Substitutions in a nanobody against neocarzinostatin

The target was neocarzinostatin, a small bacterial protein, here from Micromonospora. Its site included glycine-rich strands between positions 127 and 139, bearing a phenylalanine and acidic side chains, and a neighboring loop at positions 70 to 75.

Target sequence: MPAIGIAAVATLGLTAAASAPAAAGPEMGLGAAPSVTVTPSADLVDGQVVTVRASGLRPSTVYHIGECAIVGADLPCNGAETVHVEATASGTLSTNLTVRLVYQGTLGPDGTPWGTVDCGKVPCGIGMFNDLGEGAGTDIFFK

Starting nanobody: QVQLQESGGGLVQPGGSLRLSCAASGTTGIPFYMGWYRQAPGKERELVASITSSGRTYYAESVEGRFTISRDNVKNTLYLQMNSLKPEDTAMYYCRDSVTGSWGQGTQVTVSS

Backbone model:
Amino acid sequence: MPAIGIAAVATLGLTAAASAPAAAGPEMGLGAAPSVTVTPSADLVDGQVVTVRASGLRPSTVYHIGECAIVGADLPCNGAETVHVEATASGTLSTNLTVRLVYQGTLGPDGTPWGTVDCGKVPCGIGMFNDLGEGAGTDIFFK
Amino acid sequence: QVQLQESGGGLVQPGGSLRLSCAASGTTGIPFYMGWYRQAPGKERELVASITSSGRTYYAESVEGRFTISRDNVKNTLYLQMNSLKPEDTAMYYCRDSVTGSWGQGTQVTVSS
């Protein structure tokens, strides 16, 4: 099993400009990869509400924000607590999210049941993504 | 929908190295959760390595210490550096976006003397 805590938070949006989109004019604000922060992100307890903030998002686009784990080949997320938020015209969002130490995981956009995720045994984090698969994530840590 | 295209496969001797690439298009960024899978003849497809956009990685036990997954979010490219290759690494290697379920076409890696 991969070790918990080897995940590096790579906020690549701080260091590199993303490729410009198609022939649209240069005014597009596409210059940074998405970044996400979660407050608090450590010493969490089951049922705790955290604040998720993000920037560098595709403007006016719906993002799915949820607690997810890496378990082998799969990325089971907590579909029951997942929220959907439209990014602002400036490519930002802020939302609250309930996190669980143990949850019933689901896979993919169809919500296929995966099984029980125990964030005391596998690495968990907050993931956010749109229907194009673009997104970002960051680790969370339970007590 | 994101489109994935692998490259970098080939024939190599035991102990050699290869670097696989997976170019993602149809989006301005590489997808959130990407992985490399492989399928050897007569075997089921298995996960080799995966990486999130934040850089959290997973490796199958059989490749840990020999393979390195990485991503270049500027070029929208996922990489697999494969060192110390063994005949049992012979397989078709696939790139996958685990969020959307998209697969690439695959690139063959053959390790043979």

Numbering runs sequentially along each chain and follows no antibody scheme. All structures and effects on binding here were computed, so they are reasoned guesses and not measurements.

In the starting model, the binder's F32 in CDR1 lay across target L75, G127 and G135 to G137, and made a backbone hydrogen bond with target G133. The binder's CDR2 and framework met the target's 70 to 75 loop. Every substitution was made in the binder, and each variant was compared with the working design, meaning the best one so far.

The first variant combined T to A at position 28 in CDR1 with R to L at position 56 in CDR2. T28 had a backbone hydrogen bond to target E134, and R56 a salt bridge with target D139. The predicted outcome was a large loss of affinity, with no reliable placement of the binder. Leucine cannot pair with an acid, a plausible cause, though the alanine may have contributed.

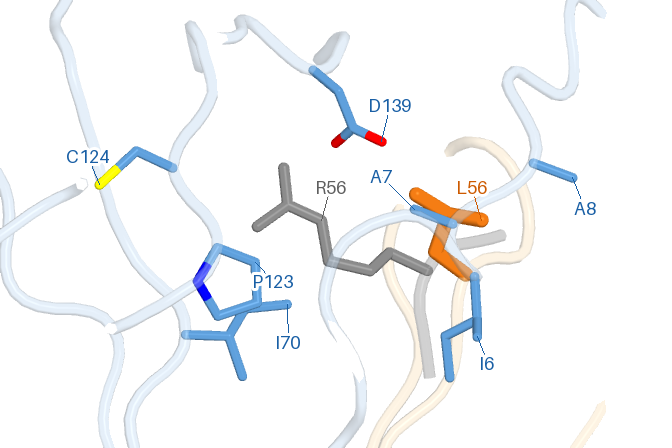
R to L at position 56, overlaid on the earlier pose near target I70, P123 and D139, with the old side chain gray, the new one orange and target residues blue. These views use one predicted model apiece and draw its polar contacts as dashes; the text counts only contacts that most of the models share.

Next came T to M at position 57, a CDR2 residue with no consistent target contact. In this variant the predicted interaction was weakened, and the pose became uncertain. The contacts offered no explanation.

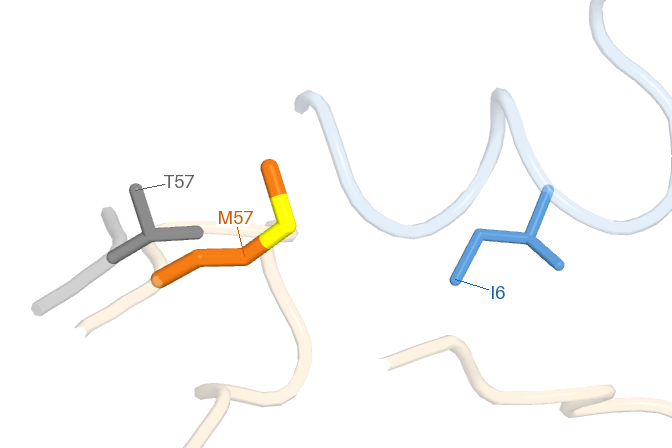
T to M at position 57, with target I6.

S to R at position 98 changed a CDR3 residue that only grazed target A73. Predicted binding was flat against the working design. The arginine hydrogen-bonded to the backbone of A73, and the binder shifted, bringing its P31 against target G133 and its Y58 against A73. However, binder T27, F32 and Y37 lost their contacts with target E134, L75 and A73, respectively. Gains and losses probably canceled, and the starting sequence stayed in place.

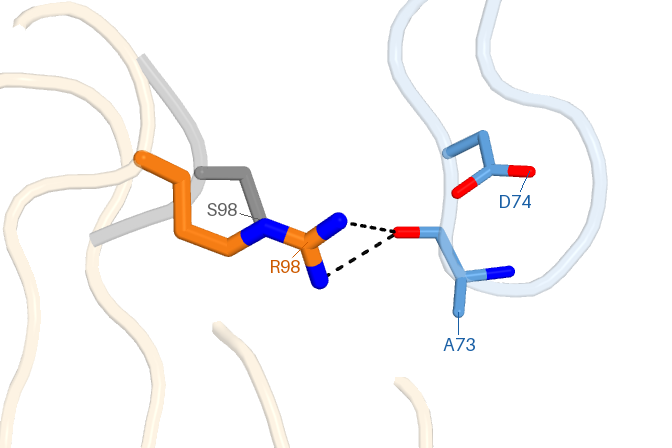
S to R at position 98, with target A73 and D74.

One variant made three substitutions in CDR1: T to D at position 28, G to F at position 29 and P to L at position 31. T28 had its backbone bond to target E134, while G29 and P31 merely brushed target E134 and G133. This looked like an improvement in the model, and it became the working design.

In the shifted pose, D28 made a backbone hydrogen bond with target G31, F29 rested against target L57, R58 and E134, and L31 covered target G133 and E134. Binder I30 gained a backbone bond with target G135 and contact with target P34, and binder T100 reached target L132. Larger nonpolar side chains probably buried more surface, including the carbon stems of charged residues, but no single substitution could be credited.

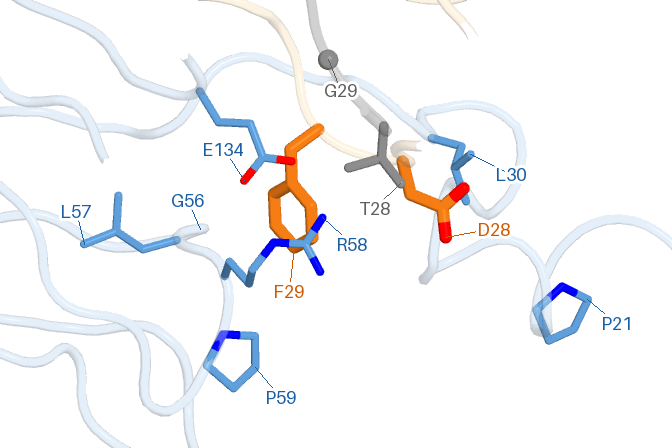
T to D at position 28 and G to F at position 29, with target L30, L57, R58 and E134.

D to T at position 28, I to S at position 30 and T to G at position 100 followed. D28 was bonded to the backbone of target G31. I30 lay against target G31, A33 and P34 and bonded to G135, and T100 touched target L132. Of the two designs, the better predicted binder was the working design, by far. The variant found no dependable pose. Serine and glycine both remove nonpolar surface, which may have mattered, as may the loss of the aspartate.

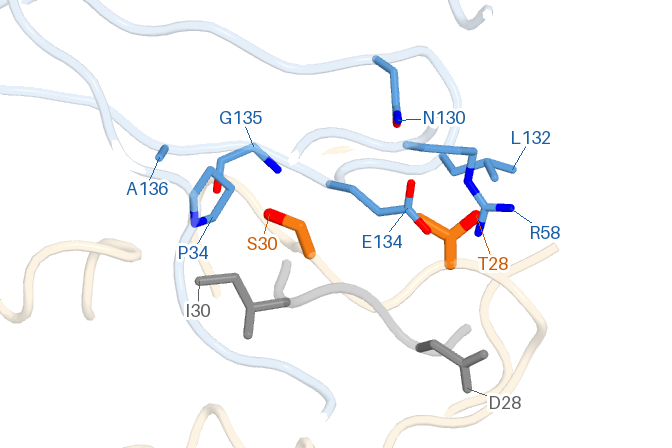
I to S at position 30 and D to T at position 28, overlaid on the earlier pose near target P34, E134 and G135.

Another variant paired T to N at position 27 with D to N at position 28, residues that hydrogen-bonded to target E134 and G31, respectively. So edited, the binder was expected to bind much less strongly, and it could not be placed with confidence. Asparagine can form hydrogen bonds too, so the altered reach at 27 or the lost charge at 28 may have been responsible.

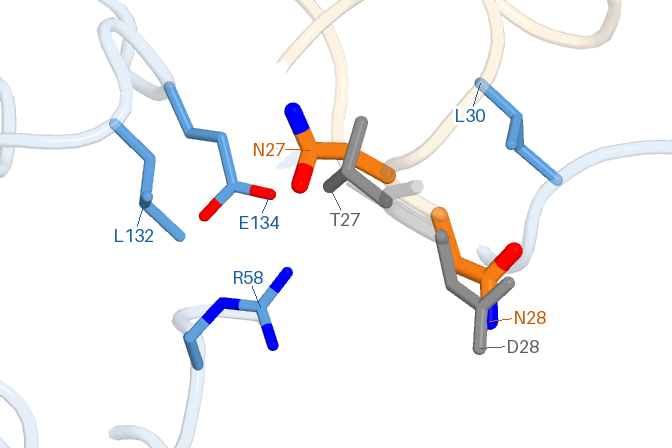
D to N at position 28 and T to N at position 27, with target L30, R58 and E134.

T to Y at position 27, F to V at position 29 and Y to N at position 58 were tried together. T27 bonded to target E134, F29 lay against target L57, R58 and E134, and Y58 in CDR2 rested on target G72. The prediction was a loss of affinity. The binder moved, with Y27 touching target L132, V29 touching L132 and E134, and N58 hardly reaching G72. Binder I30 lost its hold on target P34 and G135, and binder L31 left E134. The smaller side chains and missing hydrogen bonds probably shared the blame.

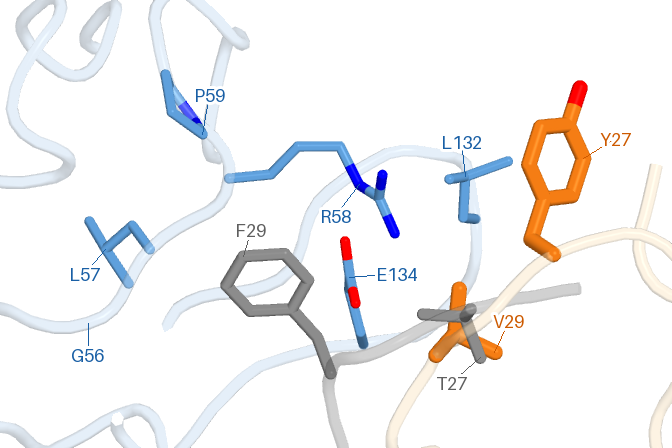
F to V at position 29 and T to Y at position 27, with target L57, R58, L132 and E134.

Y to K at position 33 came with V to I at position 99. Y33 in CDR1 touched target L75, and V99 in CDR3 touched target F129 and G133. The modelled interaction was strengthened, and both substitutions entered the working design. K33 made no lasting contact, while I99 kept the valine's partners. Its extra carbon may have fitted the aromatic ring more snugly, although the lysine's share was not separated.

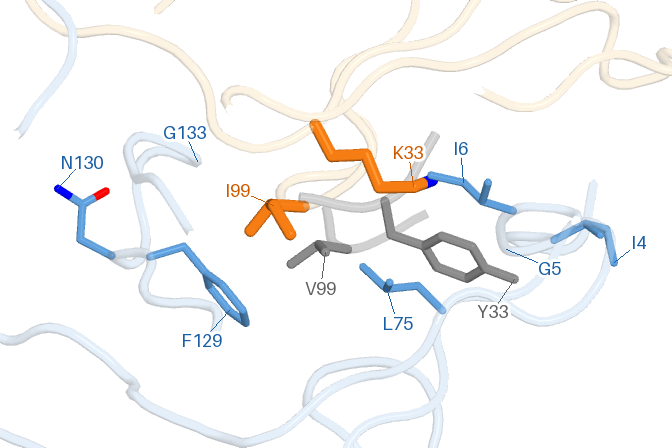
V to I at position 99 and Y to K at position 33, with target L75, F129 and G133.

I to E at position 99 then replaced the side chain resting on target F129 and G133. Predicted binding was sharply down, with no trustworthy pose. Burying a carboxylate against a nonpolar patch means stripping away its water without supplying a partner, which likely explained the loss.

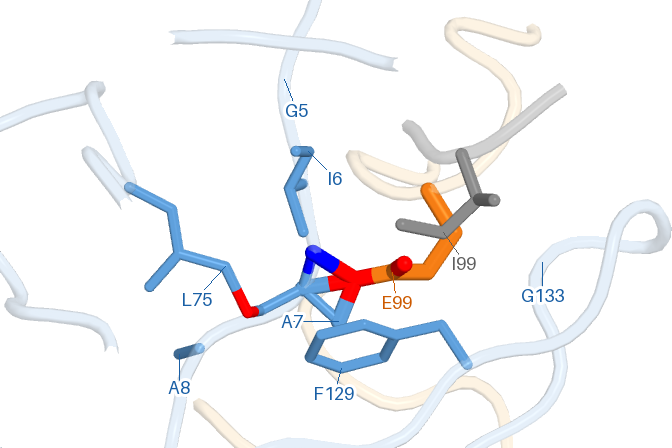
I to E at position 99, with target L75, F129 and G133.

L to H at position 31 altered a residue lying against target E134. The variant looked like a long step backward in the prediction, and its position on the target was unresolved. Histidine might seem a good partner for glutamate, but this spot apparently suited a nonpolar side chain such as leucine or the original proline.

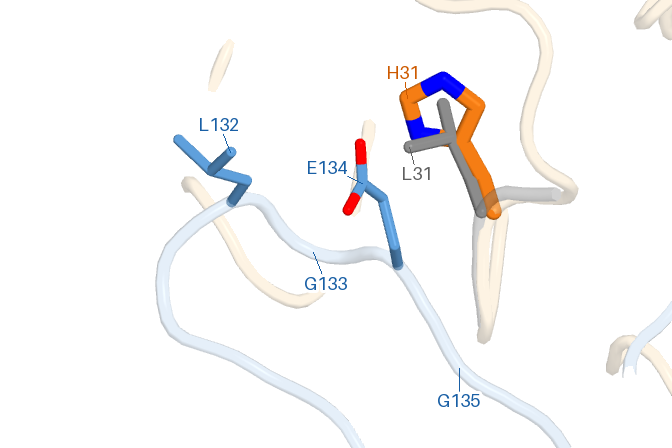
L to H at position 31, overlaid on the earlier pose near target G133, E134 and G135.

R to K at position 96 changed a CDR3 residue with no stable target contact. Between the two, the model favored the working design as the better binder. Lysine made no stable contact either, so the interface did not explain the difference.

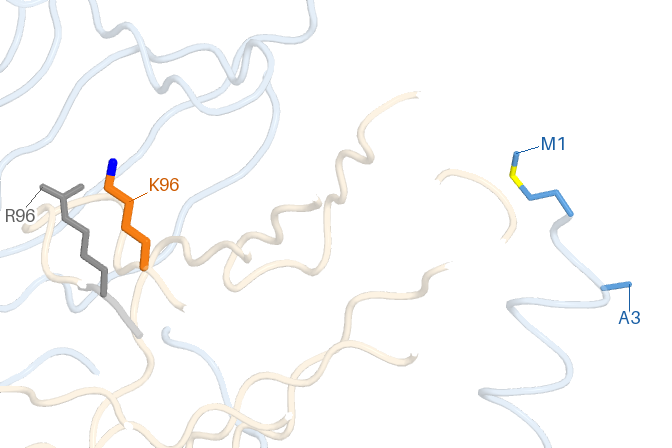
R to K at position 96, with target M1 and A3.

T to S at position 27 removed a methyl group from a residue hydrogen-bonded to target E134. With this substitution the binder was predicted to bind less strongly. Serine kept the bond, so the threonine's branched shape may have helped to steady the loop.

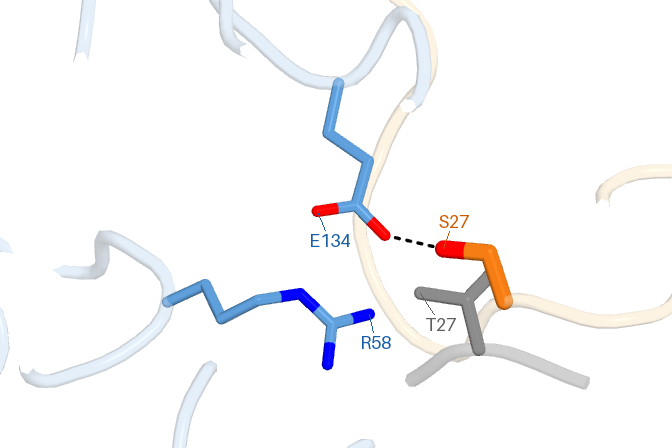
T to S at position 27, with target R58 and E134.

F to L at position 29 was combined with G to A at position 55. F29 sat against target L57, R58 and E134, whereas G55 in CDR2 had no regular contact. The computed result was a large drop in affinity, without a credible pose. Leucine lacks the flat ring that can lie along an arginine, but alanine could also have strained a turn that needed glycine.

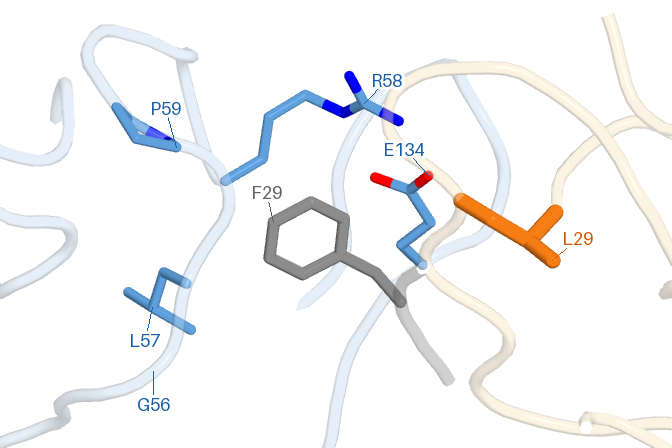
F to L at position 29, overlaid on the earlier pose near target L57, R58 and E134.

T to Y at position 57 revisited a residue that did not engage the target. The predicted interaction was preserved, and the working design was retained. The pose shifted, but tyrosine found no steady partner. Bulk alone was therefore unlikely to explain the earlier methionine result.

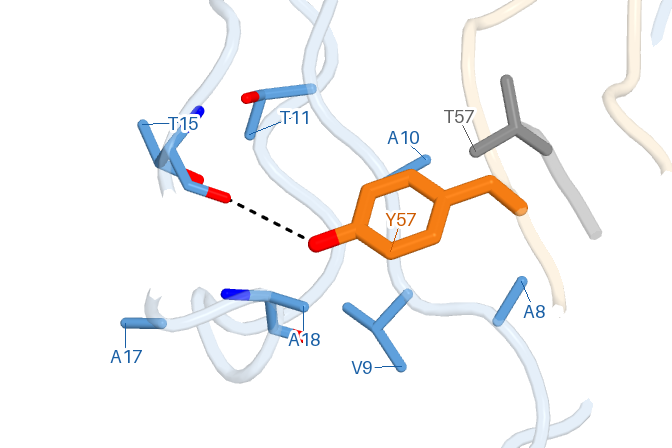
T to Y at position 57, with target A8, V9 and A10.

R to K at position 56 changed the residue that paired with target D139 and lay against target I70 and P123. Computed binding was level with the working design, so arginine stayed. Lysine kept the salt bridge but not the other contacts, and in the shifted pose binder I30 left target P34. The positive charge appeared to be what mattered most at 56.

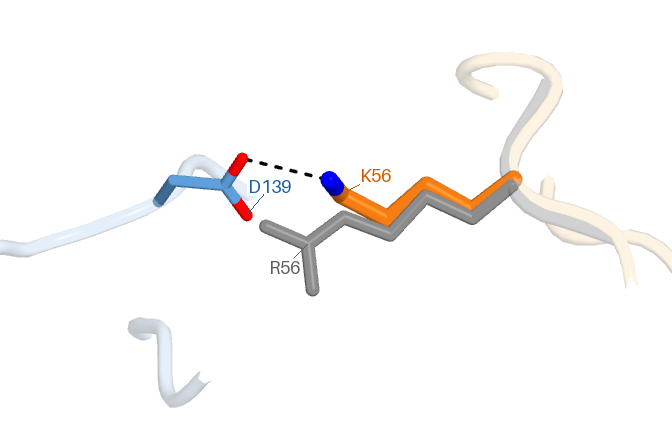
R to K at position 56, with target D139 and the earlier binder overlaid on the new pose.

T to R at position 52 was paired with T to F at position 100. T52 in CDR2 had no steady contact at this stage, and T100 touched target L132. This looked like a major setback for predicted binding, and no convincing pose emerged. Either large side chain could have crowded the interface.

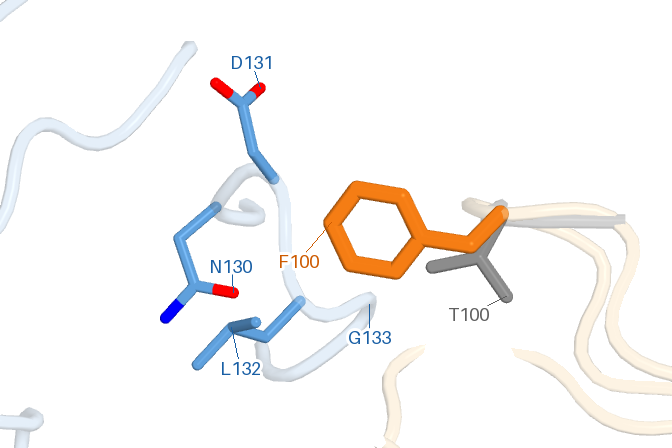
T to F at position 100, overlaid on the earlier pose near target D131, L132 and G133.

R to M at position 96 accompanied I to D at position 99. R96 had no consistent contact, and I99 lay on target F129 and G133. The working design was by far the stronger predicted binder, and the variant had no well-defined pose. This matched the glutamate result at 99, though losing R96 may have added to it.

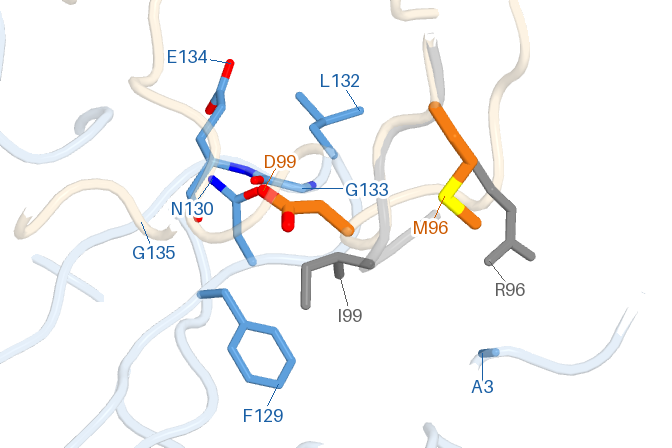
I to D at position 99 and R to M at position 96, overlaid on the earlier pose near target F129 and G133.

I to V at position 30 shortened a residue that touched target P34 and made a backbone hydrogen bond with target G135. The edited binder was expected to bind more strongly, and it became the working design. Valine kept the bond and settled against target A32 and A33 instead. A smaller but still nonpolar branch probably fitted this loop better.

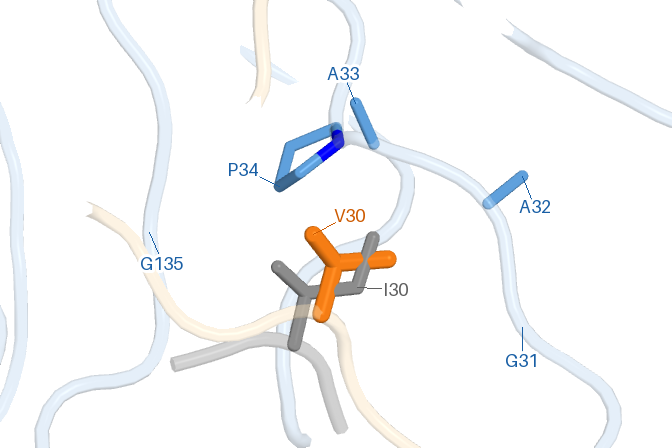
I to V at position 30, with target A32, A33, P34 and G135.

That variant was the best overall, carrying D28, F29, V30, L31, K33 and I99 in place of the starting residues. It was predicted to bind far better than the starting nanobody, although its modelled interface was only moderately confident.

Final nanobody: QVQLQESGGGLVQPGGSLRLSCAASGTDFVLFKMGWYRQAPGKERELVASITSSGRTYYAESVEGRFTISRDNVKNTLYLQMNSLKPEDTAMYYCRDSITGSWGQGTQVTVSS

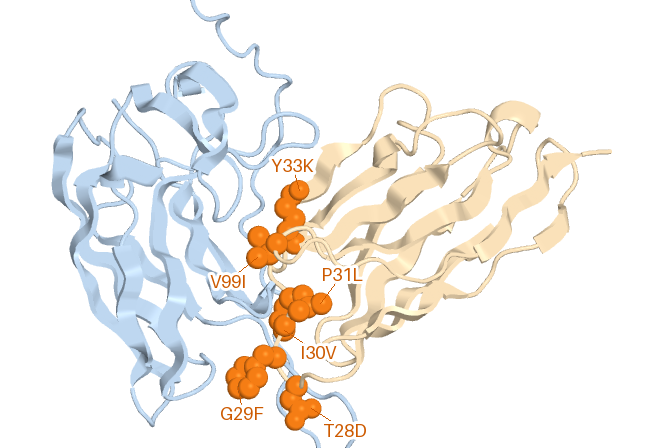
The final complex, with the target pale blue, the binder pale orange and side chains that differ from the start as orange spheres.

For this target, the predictions favored a largely nonpolar CDR1: phenylalanine at binder position 29 against target L57, R58 and E134, valine at 30 beside target A32 and A33, and leucine at 31. Binder F32, never varied, covered the glycine-rich strands, and the backbones of binder 30 and 32 bonded to target G135 and G133. The predictions also favored threonine at 27 for target E134, a positive charge at 56 for target D139, and a branched nonpolar side chain at 99 on target F129.

They argued against acids at binder position 99, histidine at 31, serine at 27, methionine at 57 and lysine at 96. Replacing binder D28, F29 or T100 also went with weaker predicted binding, but always alongside other substitutions, so those cautions are less certain.